Side-chain swaps in a nanobody against bacterial small ribosomal subunit protein uS8

The target, uS8: MSVTDPIADLLTRIRNAYGAMHSTVTVSPSRMREALLHILDEEGYISGFSKDGDNIVVDLKYHENKAVVAGLKRVSKPGRRIYVGVKSIPSVQNGLGICILSTSRGILEGKKAAEIGVGGELLCEIW

The starting binder, a nanobody numbered sequentially along its chain: QVQLQESGGGLVQPGGSLRLSCAASGTSVSSYTMGWYRQAPGKERELVASIKSLGRKIYAESVEGRFTISRDNVKNTLYLQMNSLKPEDTAMYYCRDYFYNSWGQGTQVTVSS

Every structure and outcome here is a computer prediction, and none is a laboratory measurement.

1. Q: Is the p.Lys52Glu variant predicted to bind worse than the starting design, the current lead? A: Yes, far worse, so the lead stands. The binder's Lys52, in CDR2, lies against the target's helix residues Asp41 and Glu42 and forms a salt bridge with Asp41. With glutamate, no reliable binding arrangement emerges, probably because a negative charge now faces an acidic surface.

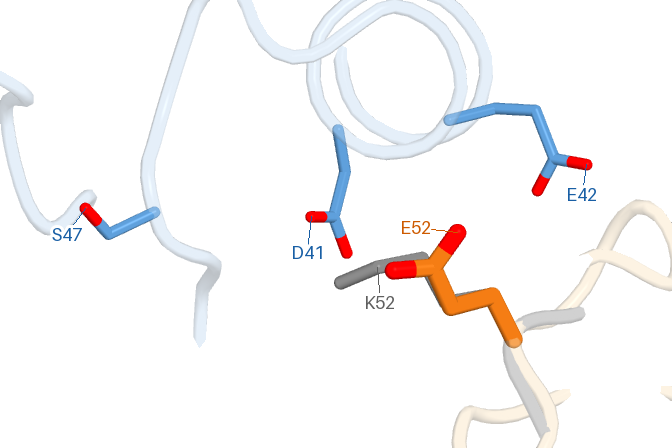
The p.Lys52Glu swap overlaid on the earlier design's pose near Asp41, Glu42 and Ser47, with the old side chain gray, the new one orange and target residues blue. Each close-up shows one of several predicted models, with close polar atoms joined by dashes; only those that persist from model to model count as bonds in the text.

2. Q: If the binder carried p.Ser53Ala and p.Phe99Trp, would its predicted binding get stronger? A: Yes, and this variant becomes the current lead. Ala53 still touches the target's His38 but gives up serine's hydrogen bond to it, and the binder's Lys52 leaves Glu42. In CDR3, Trp99 keeps phenylalanine's contacts with the target's Phe49, Ser50, Lys51 and Ile56, including the backbone hydrogen bond with Lys51. The larger ring may cover these strand residues better, but neither swap can be credited separately.

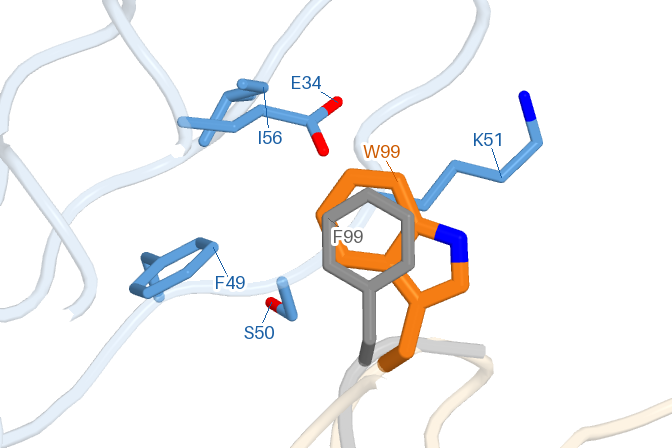
The p.Phe99Trp swap with target Glu34, Phe49, Ser50, Lys51 and Ile56.

3. Q: Does p.Gly55Pro leave predicted binding intact? A: No, it severely impairs it. The binder's Gly55 only grazes the target's Glu42, yet the proline variant has no convincing docked structure. Glycine permits backbone angles that proline forbids, so the swap may distort CDR2.

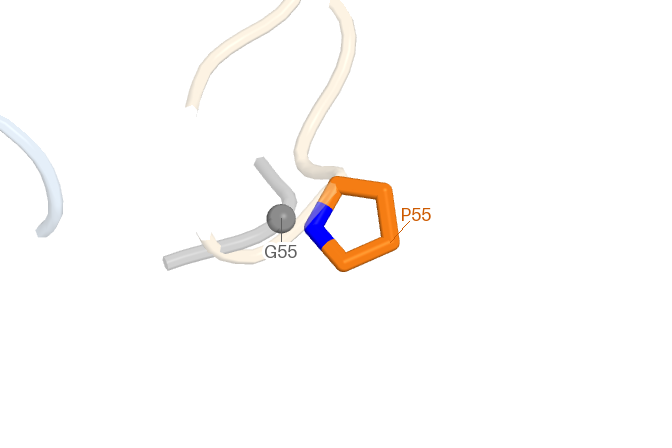
The p.Gly55Pro swap, with no target residue near enough to draw.

4. Q: Is p.Thr33Val predicted to strengthen or weaken binding? A: To weaken it greatly. The binder's Thr33, in CDR1, makes only marginal contact with the target's Asp41, and with valine the complex becomes uncertain. Valine has nearly threonine's shape but a methyl in place of its hydroxyl, which suggests that a polar group matters beside this carboxylate.

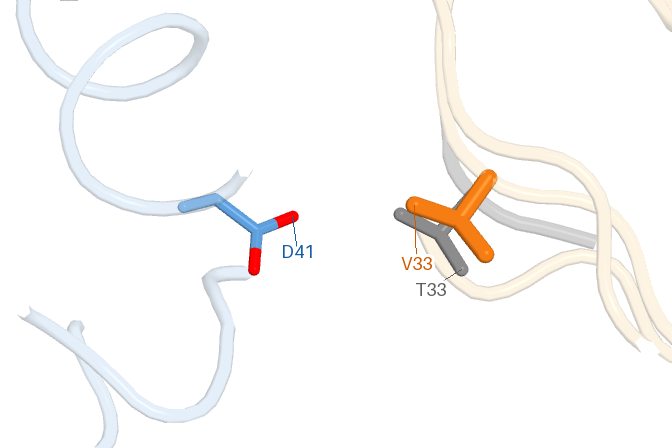
The p.Thr33Val swap with target Asp41.

5. Q: Would you agree that p.Tyr100Glu makes a better predicted binder than the current lead? A: No, it is about equal, and the lead keeps tyrosine. The binder's Tyr100 rests against the target's Lys51, whereas Glu100 forms a salt bridge with it. The new charge pair seems merely to make up for the ring's packing.

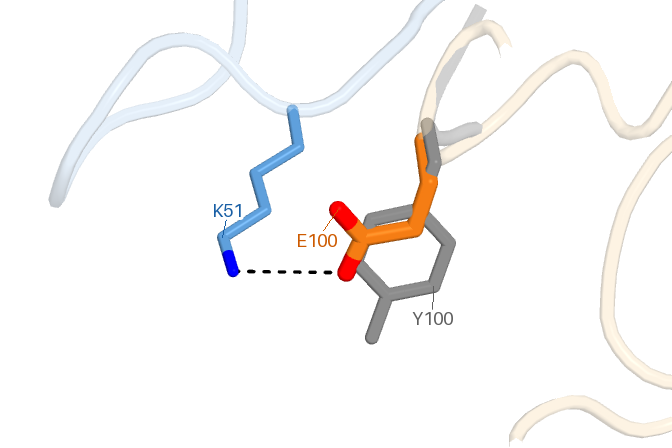
The p.Tyr100Glu swap with target Lys51.

6. Q: Is the variant with p.Leu54Pro and p.Tyr100Arg expected to bind worse than the current lead? A: Yes, much worse. In the lead, the binder's Leu54 nestles against the target's His38, Ile39 and Glu42, and Tyr100 meets Lys51. The variant cannot be placed with confidence. Proline may disrupt CDR2 and arginine may repel the lysine, but their effects cannot be separated.

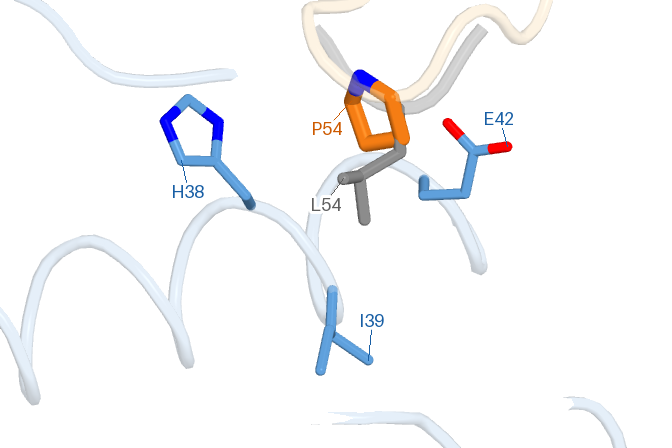
The p.Leu54Pro swap overlaid on the earlier design's pose, with target His38, Ile39 and Glu42.

7. Q: If the binder carried p.Tyr98Arg, would its modelled binding get stronger? A: Yes, and this becomes the current lead, retaining Ala53 and Trp99. The binder's Tyr98, in CDR3, only brushes the target's Phe49 and Ser50. Arg98 lies against Gly48, hydrogen-bonds to Ser50 through backbone and side chain, and forms a salt bridge with Asp59. The binder's Lys52 also gains a hydrogen bond to the backbone of the target's Asp41. Arginine's reach and charge appear to engage polar partners that tyrosine leaves unused.

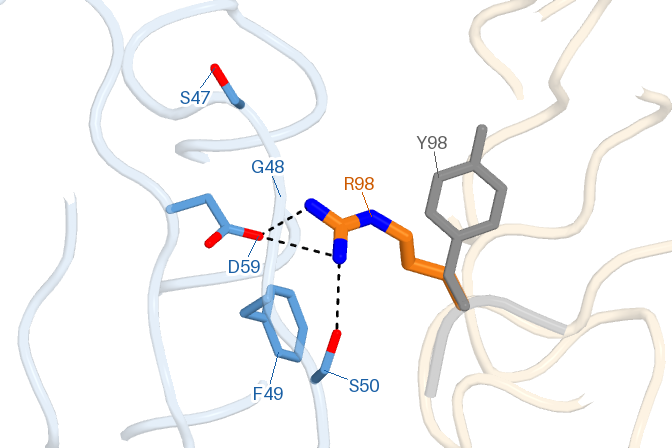
The p.Tyr98Arg swap with target Gly48, Phe49, Ser50 and Asp59.

8. Q: Do p.Tyr32Asp and p.Trp99Ile leave predicted binding intact? A: No, they badly impair it. The binder's Tyr32 hydrogen-bonds to the target's Glu34 and lies against Glu34, His38 and Phe49, while Trp99 covers the neighbouring strand residues. Without these rings, no dependable complex forms in the prediction. Lost packing and an aspartate near Glu34 are both plausible causes.

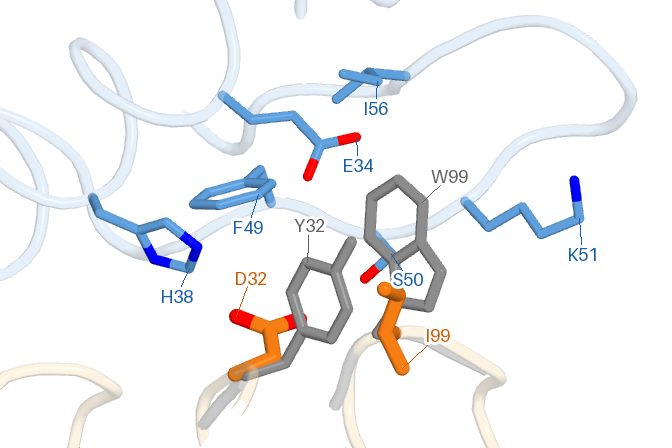
The p.Tyr32Asp and p.Trp99Ile swaps overlaid on the earlier design's pose, with target Glu34, His38, Phe49 and Lys51.

9. Q: Is p.Ala53Arg predicted to strengthen or weaken binding? A: To weaken it, so alanine stays. Arginine touches the target's His38, as alanine does, and finds no new partner, while the binder's Lys52 loses its hydrogen bond to the backbone of Asp41. The extra bulk may nudge CDR2 out of place.

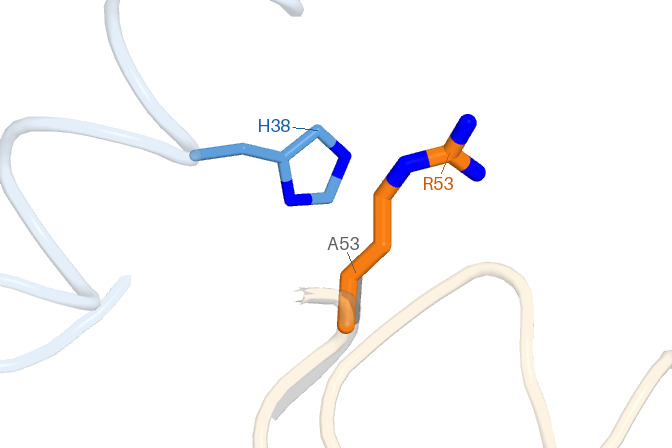
The p.Ala53Arg swap with target His38.

10. Q: Would you agree that p.Trp99Thr makes a better predicted binder than the current lead? A: No, it makes a far worse one. Thr99 keeps the backbone hydrogen bond and packing with the target's Lys51 but loses Phe49, Ser50 and Ile56. The binder's Tyr32 trades packing on Glu34 for Ser50 and Lys51, and its Asn101 hydrogen-bonds to Ser50. These adjustments apparently cannot replace a broad aromatic face.

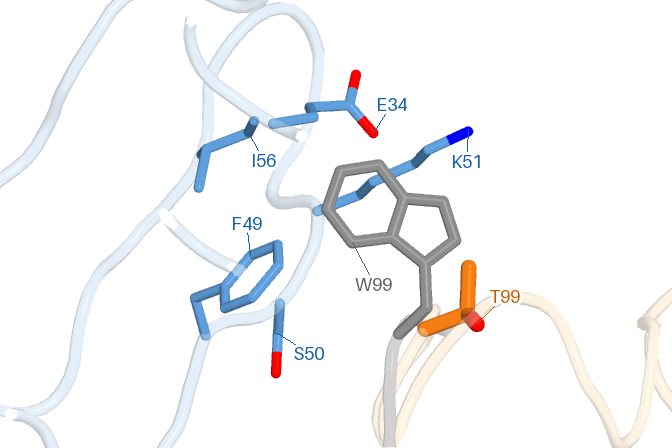
The p.Trp99Thr swap with target Phe49, Ser50, Lys51 and Ile56.

11. Q: Is the variant with p.Leu54Asn and p.Arg98Gln predicted to bind worse than the current lead? A: Yes, by a wide margin. Asn54 hydrogen-bonds to the target's Glu42 but abandons His38 and Ile39. Neutral Gln98 only skims the strand, without the Asp59 salt bridge or Ser50 hydrogen bonds. The binder's Lys52, Ala53 and Arg56 also lose contacts with the helix, so the cost may come from both loops.

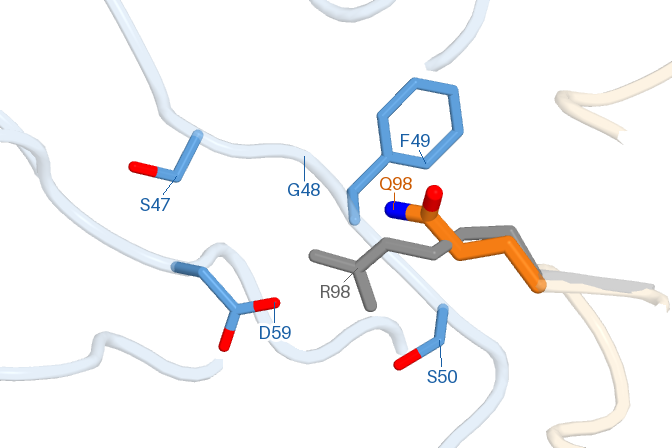
The p.Arg98Gln swap with target Ser47, Gly48, Phe49, Ser50 and Asp59.

12. Q: If the binder carried p.Ala53Arg and p.Arg98Asp, would its computed binding get stronger? A: No, it would weaken sharply. Arg53 still touches the target's His38, but Asp98 scarcely reaches Ser50 and has no salt bridge to Asp59. The binder's Leu54 gains a backbone hydrogen bond to Glu42, while its Tyr32 and Lys52 lose contacts. Since p.Ala53Arg alone costs less, the short, negative aspartate probably adds to the damage.

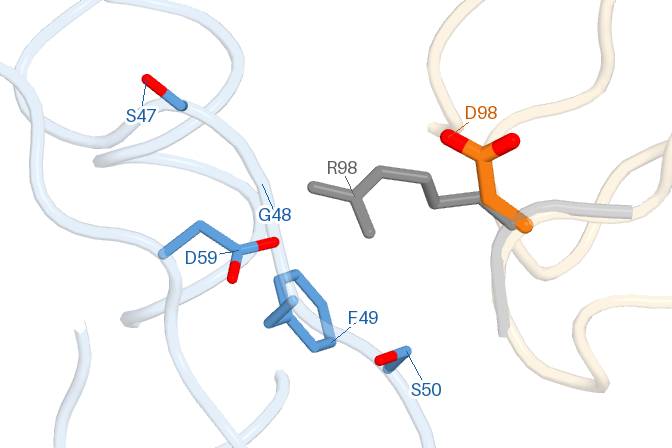
The p.Arg98Asp swap with target Gly48, Ser50 and Asp59.

13. Q: Does p.Lys52Tyr leave predicted binding intact? A: No, it impairs it. Tyr52 lies against the target's Asp41 and Glu42 but lacks lysine's salt bridge and hydrogen bond to Asp41, and the binder's Arg98 loses its hydrogen bonds to Ser50. A neutral ring costs less than glutamate does in the starting design, consistent with a site that prefers positive charge.

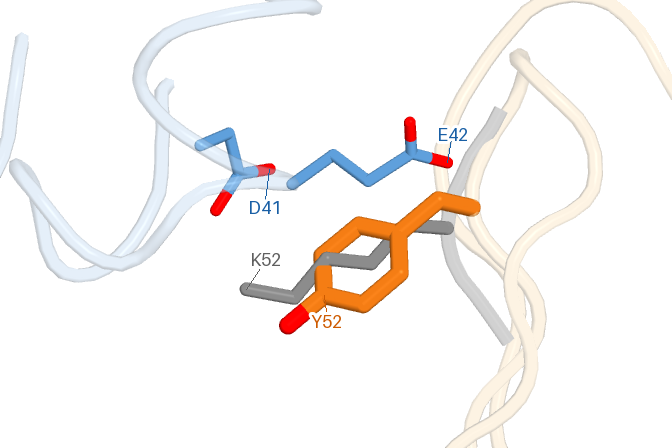
The p.Lys52Tyr swap with target Asp41 and Glu42.

14. Q: Are p.Ser31Phe and p.Thr33Ser together predicted to strengthen or weaken binding? A: To weaken it. Phe31 keeps the backbone hydrogen bond to the target's His38 and adds no contact. In the current lead, Thr33 hydrogen-bonds to the target's Asp41, but Ser33 has no lasting contact, and the binder's Tyr32 and Lys52 also lose interactions. Threonine's methyl may help aim its hydroxyl, although phenylalanine could share the blame.

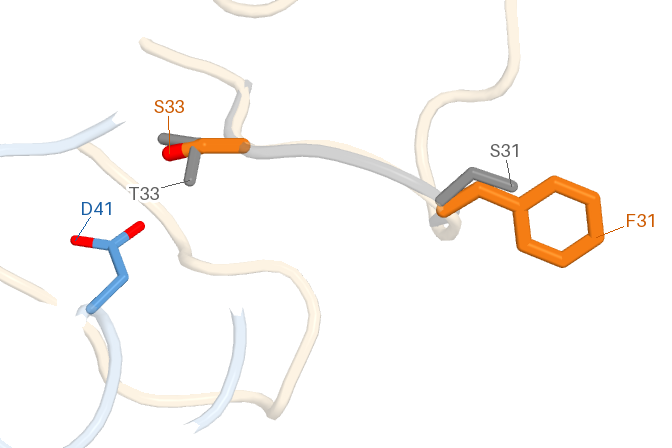
The p.Ser31Phe and p.Thr33Ser swaps with target Asp41.

15. Q: Would you agree that p.Arg56Tyr makes a better predicted binder than the current lead? A: No, it is far worse. The binder's Arg56 lies against the target's Glu42, hydrogen-bonding through its own backbone and to that residue's backbone. Tyrosine keeps only the packing, and the binder's Thr33, Lys52 and Arg98 lose hydrogen bonds too. Arginine may steady the whole interface from this acidic end of the helix.

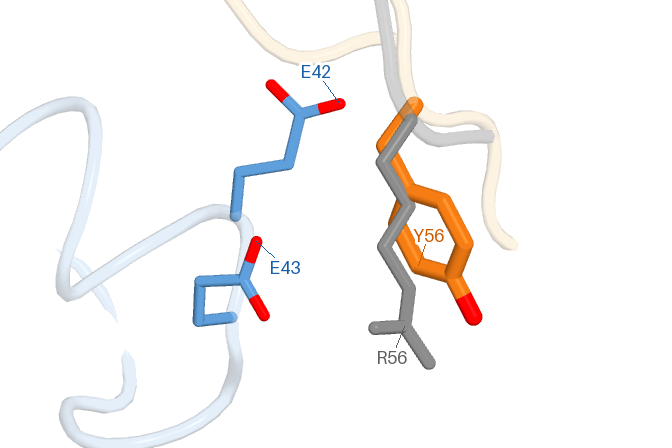
The p.Arg56Tyr swap with target Glu42 and Glu43.

16. Q: Is the p.Leu54Phe variant expected to bind worse than the current lead? A: Yes, it is worse. Phe54 retains the target's His38 and Glu42 but misses Ile39, and the binder's Ser31 and Lys52 lose hydrogen bonds to the helix. Both side chains are hydrophobic, so the likely difference is shape, with branched leucine fitting better than a flat ring.

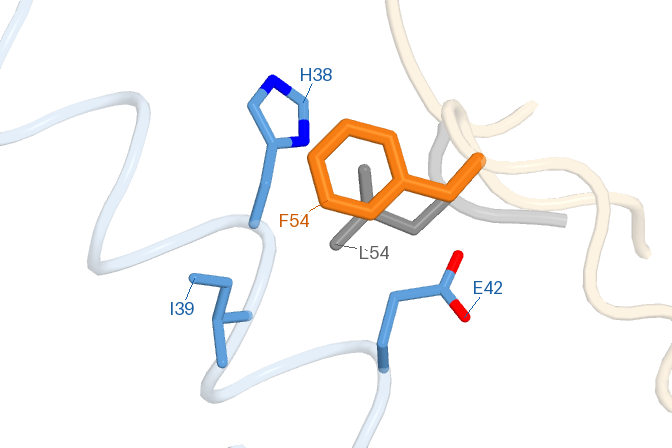
The p.Leu54Phe swap with target His38, Ile39 and Glu42.

17. Q: If the binder carried p.Lys52Gly and p.Leu54Asn, would its predicted binding get stronger? A: No, it would weaken drastically. Glycine removes the charge that pairs with the target's Asp41, and asparagine replaces the hydrophobic group against His38, Ile39 and Glu42. No credible complex results, perhaps because CDR2 loses its charge pairing and its packing at once.

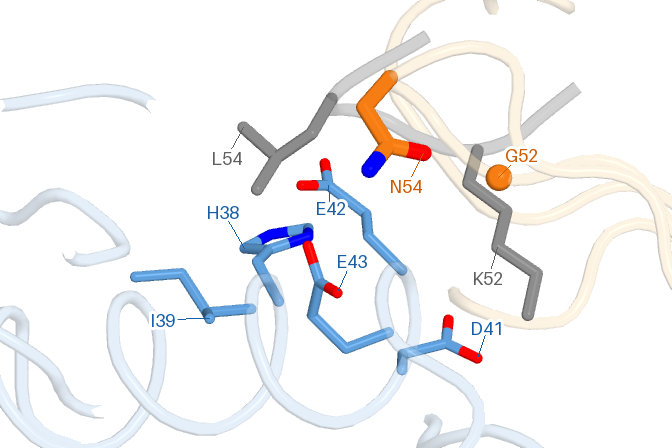
The p.Lys52Gly and p.Leu54Asn swaps with target His38, Ile39, Asp41 and Glu42.

18. Q: Do p.Tyr32Ile and p.Thr33Tyr leave modelled binding intact? A: No, they impair it severely. Isoleucine cannot supply the hydrogen bond from the binder's Tyr32 to the target's Glu34, and a tyrosine may be too large where Thr33 meets Asp41. The variant's placement is too uncertain to show which matters more.

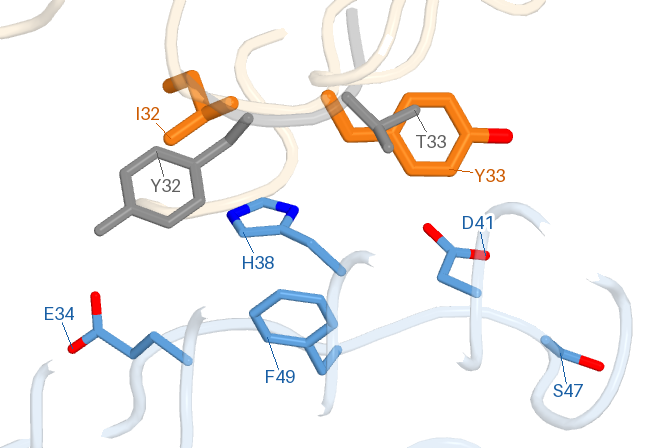
The p.Tyr32Ile and p.Thr33Tyr swaps with target Glu34, His38, Asp41 and Phe49.

19. Q: Is p.Gly55Arg predicted to strengthen or weaken binding? A: To weaken it, so glycine stays. Like glycine, arginine only grazes the target's Glu42, and the contacts do not explain the loss. Together with the proline result, this suggests that the binder's loop relies on glycine's backbone freedom.

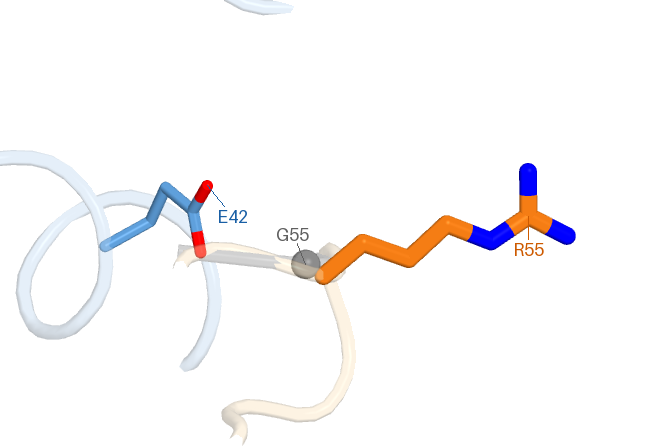
The p.Gly55Arg swap with target Glu42.

The best design overall is variant 7, which carries p.Ser53Ala, p.Tyr98Arg and p.Phe99Trp. It has a confidently modelled interface and is predicted to bind far better than the starting design.

Its sequence: QVQLQESGGGLVQPGGSLRLSCAASGTSVSSYTMGWYRQAPGKERELVASIKALGRKIYAESVEGRFTISRDNVKNTLYLQMNSLKPEDTAMYYCRDRWYNSWGQGTQVTVSS

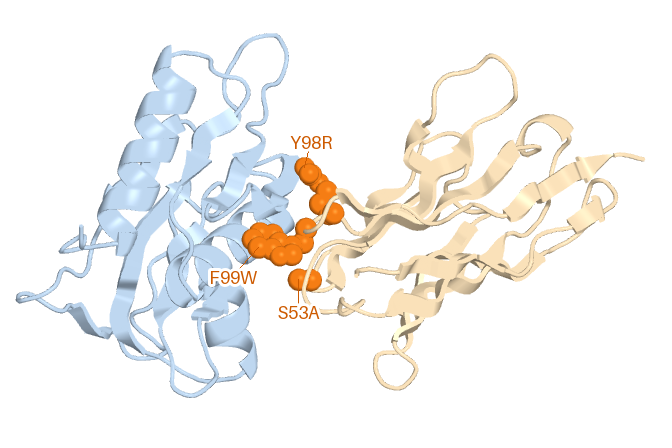
The whole final complex, with the target pale blue, the binder pale orange and the side chains that differ from the start as orange spheres.

Along the target's acidic helix, the predictions favor positive and hydrogen-bonding side chains on the binder: Lys52 and Thr33 facing Asp41, and Arg56 at Glu42. They also favor a branched hydrophobic Leu54 against His38 and Ile39, a small residue at binder position 53, and glycine at 55. The binder's Tyr32 links helix and strand, with its hydroxyl at Glu34 and its ring against His38 and Phe49, though it is never swapped alone.

On the target's strands, the predictions favor a large aromatic at binder position 99, covering Phe49 through Lys51 and Ile56, and an arginine at 98 reaching Ser50 and Asp59. Binder position 100 accepts tyrosine or glutamate about equally. The predictions argue against negative charge facing Asp41 or Asp59, proline in CDR2, added bulk at binder positions 53 to 55, and a small side chain at 99. They also advise against giving up the hydroxyl of Thr33 or exchanging Lys52 or Arg56 for an aromatic ring.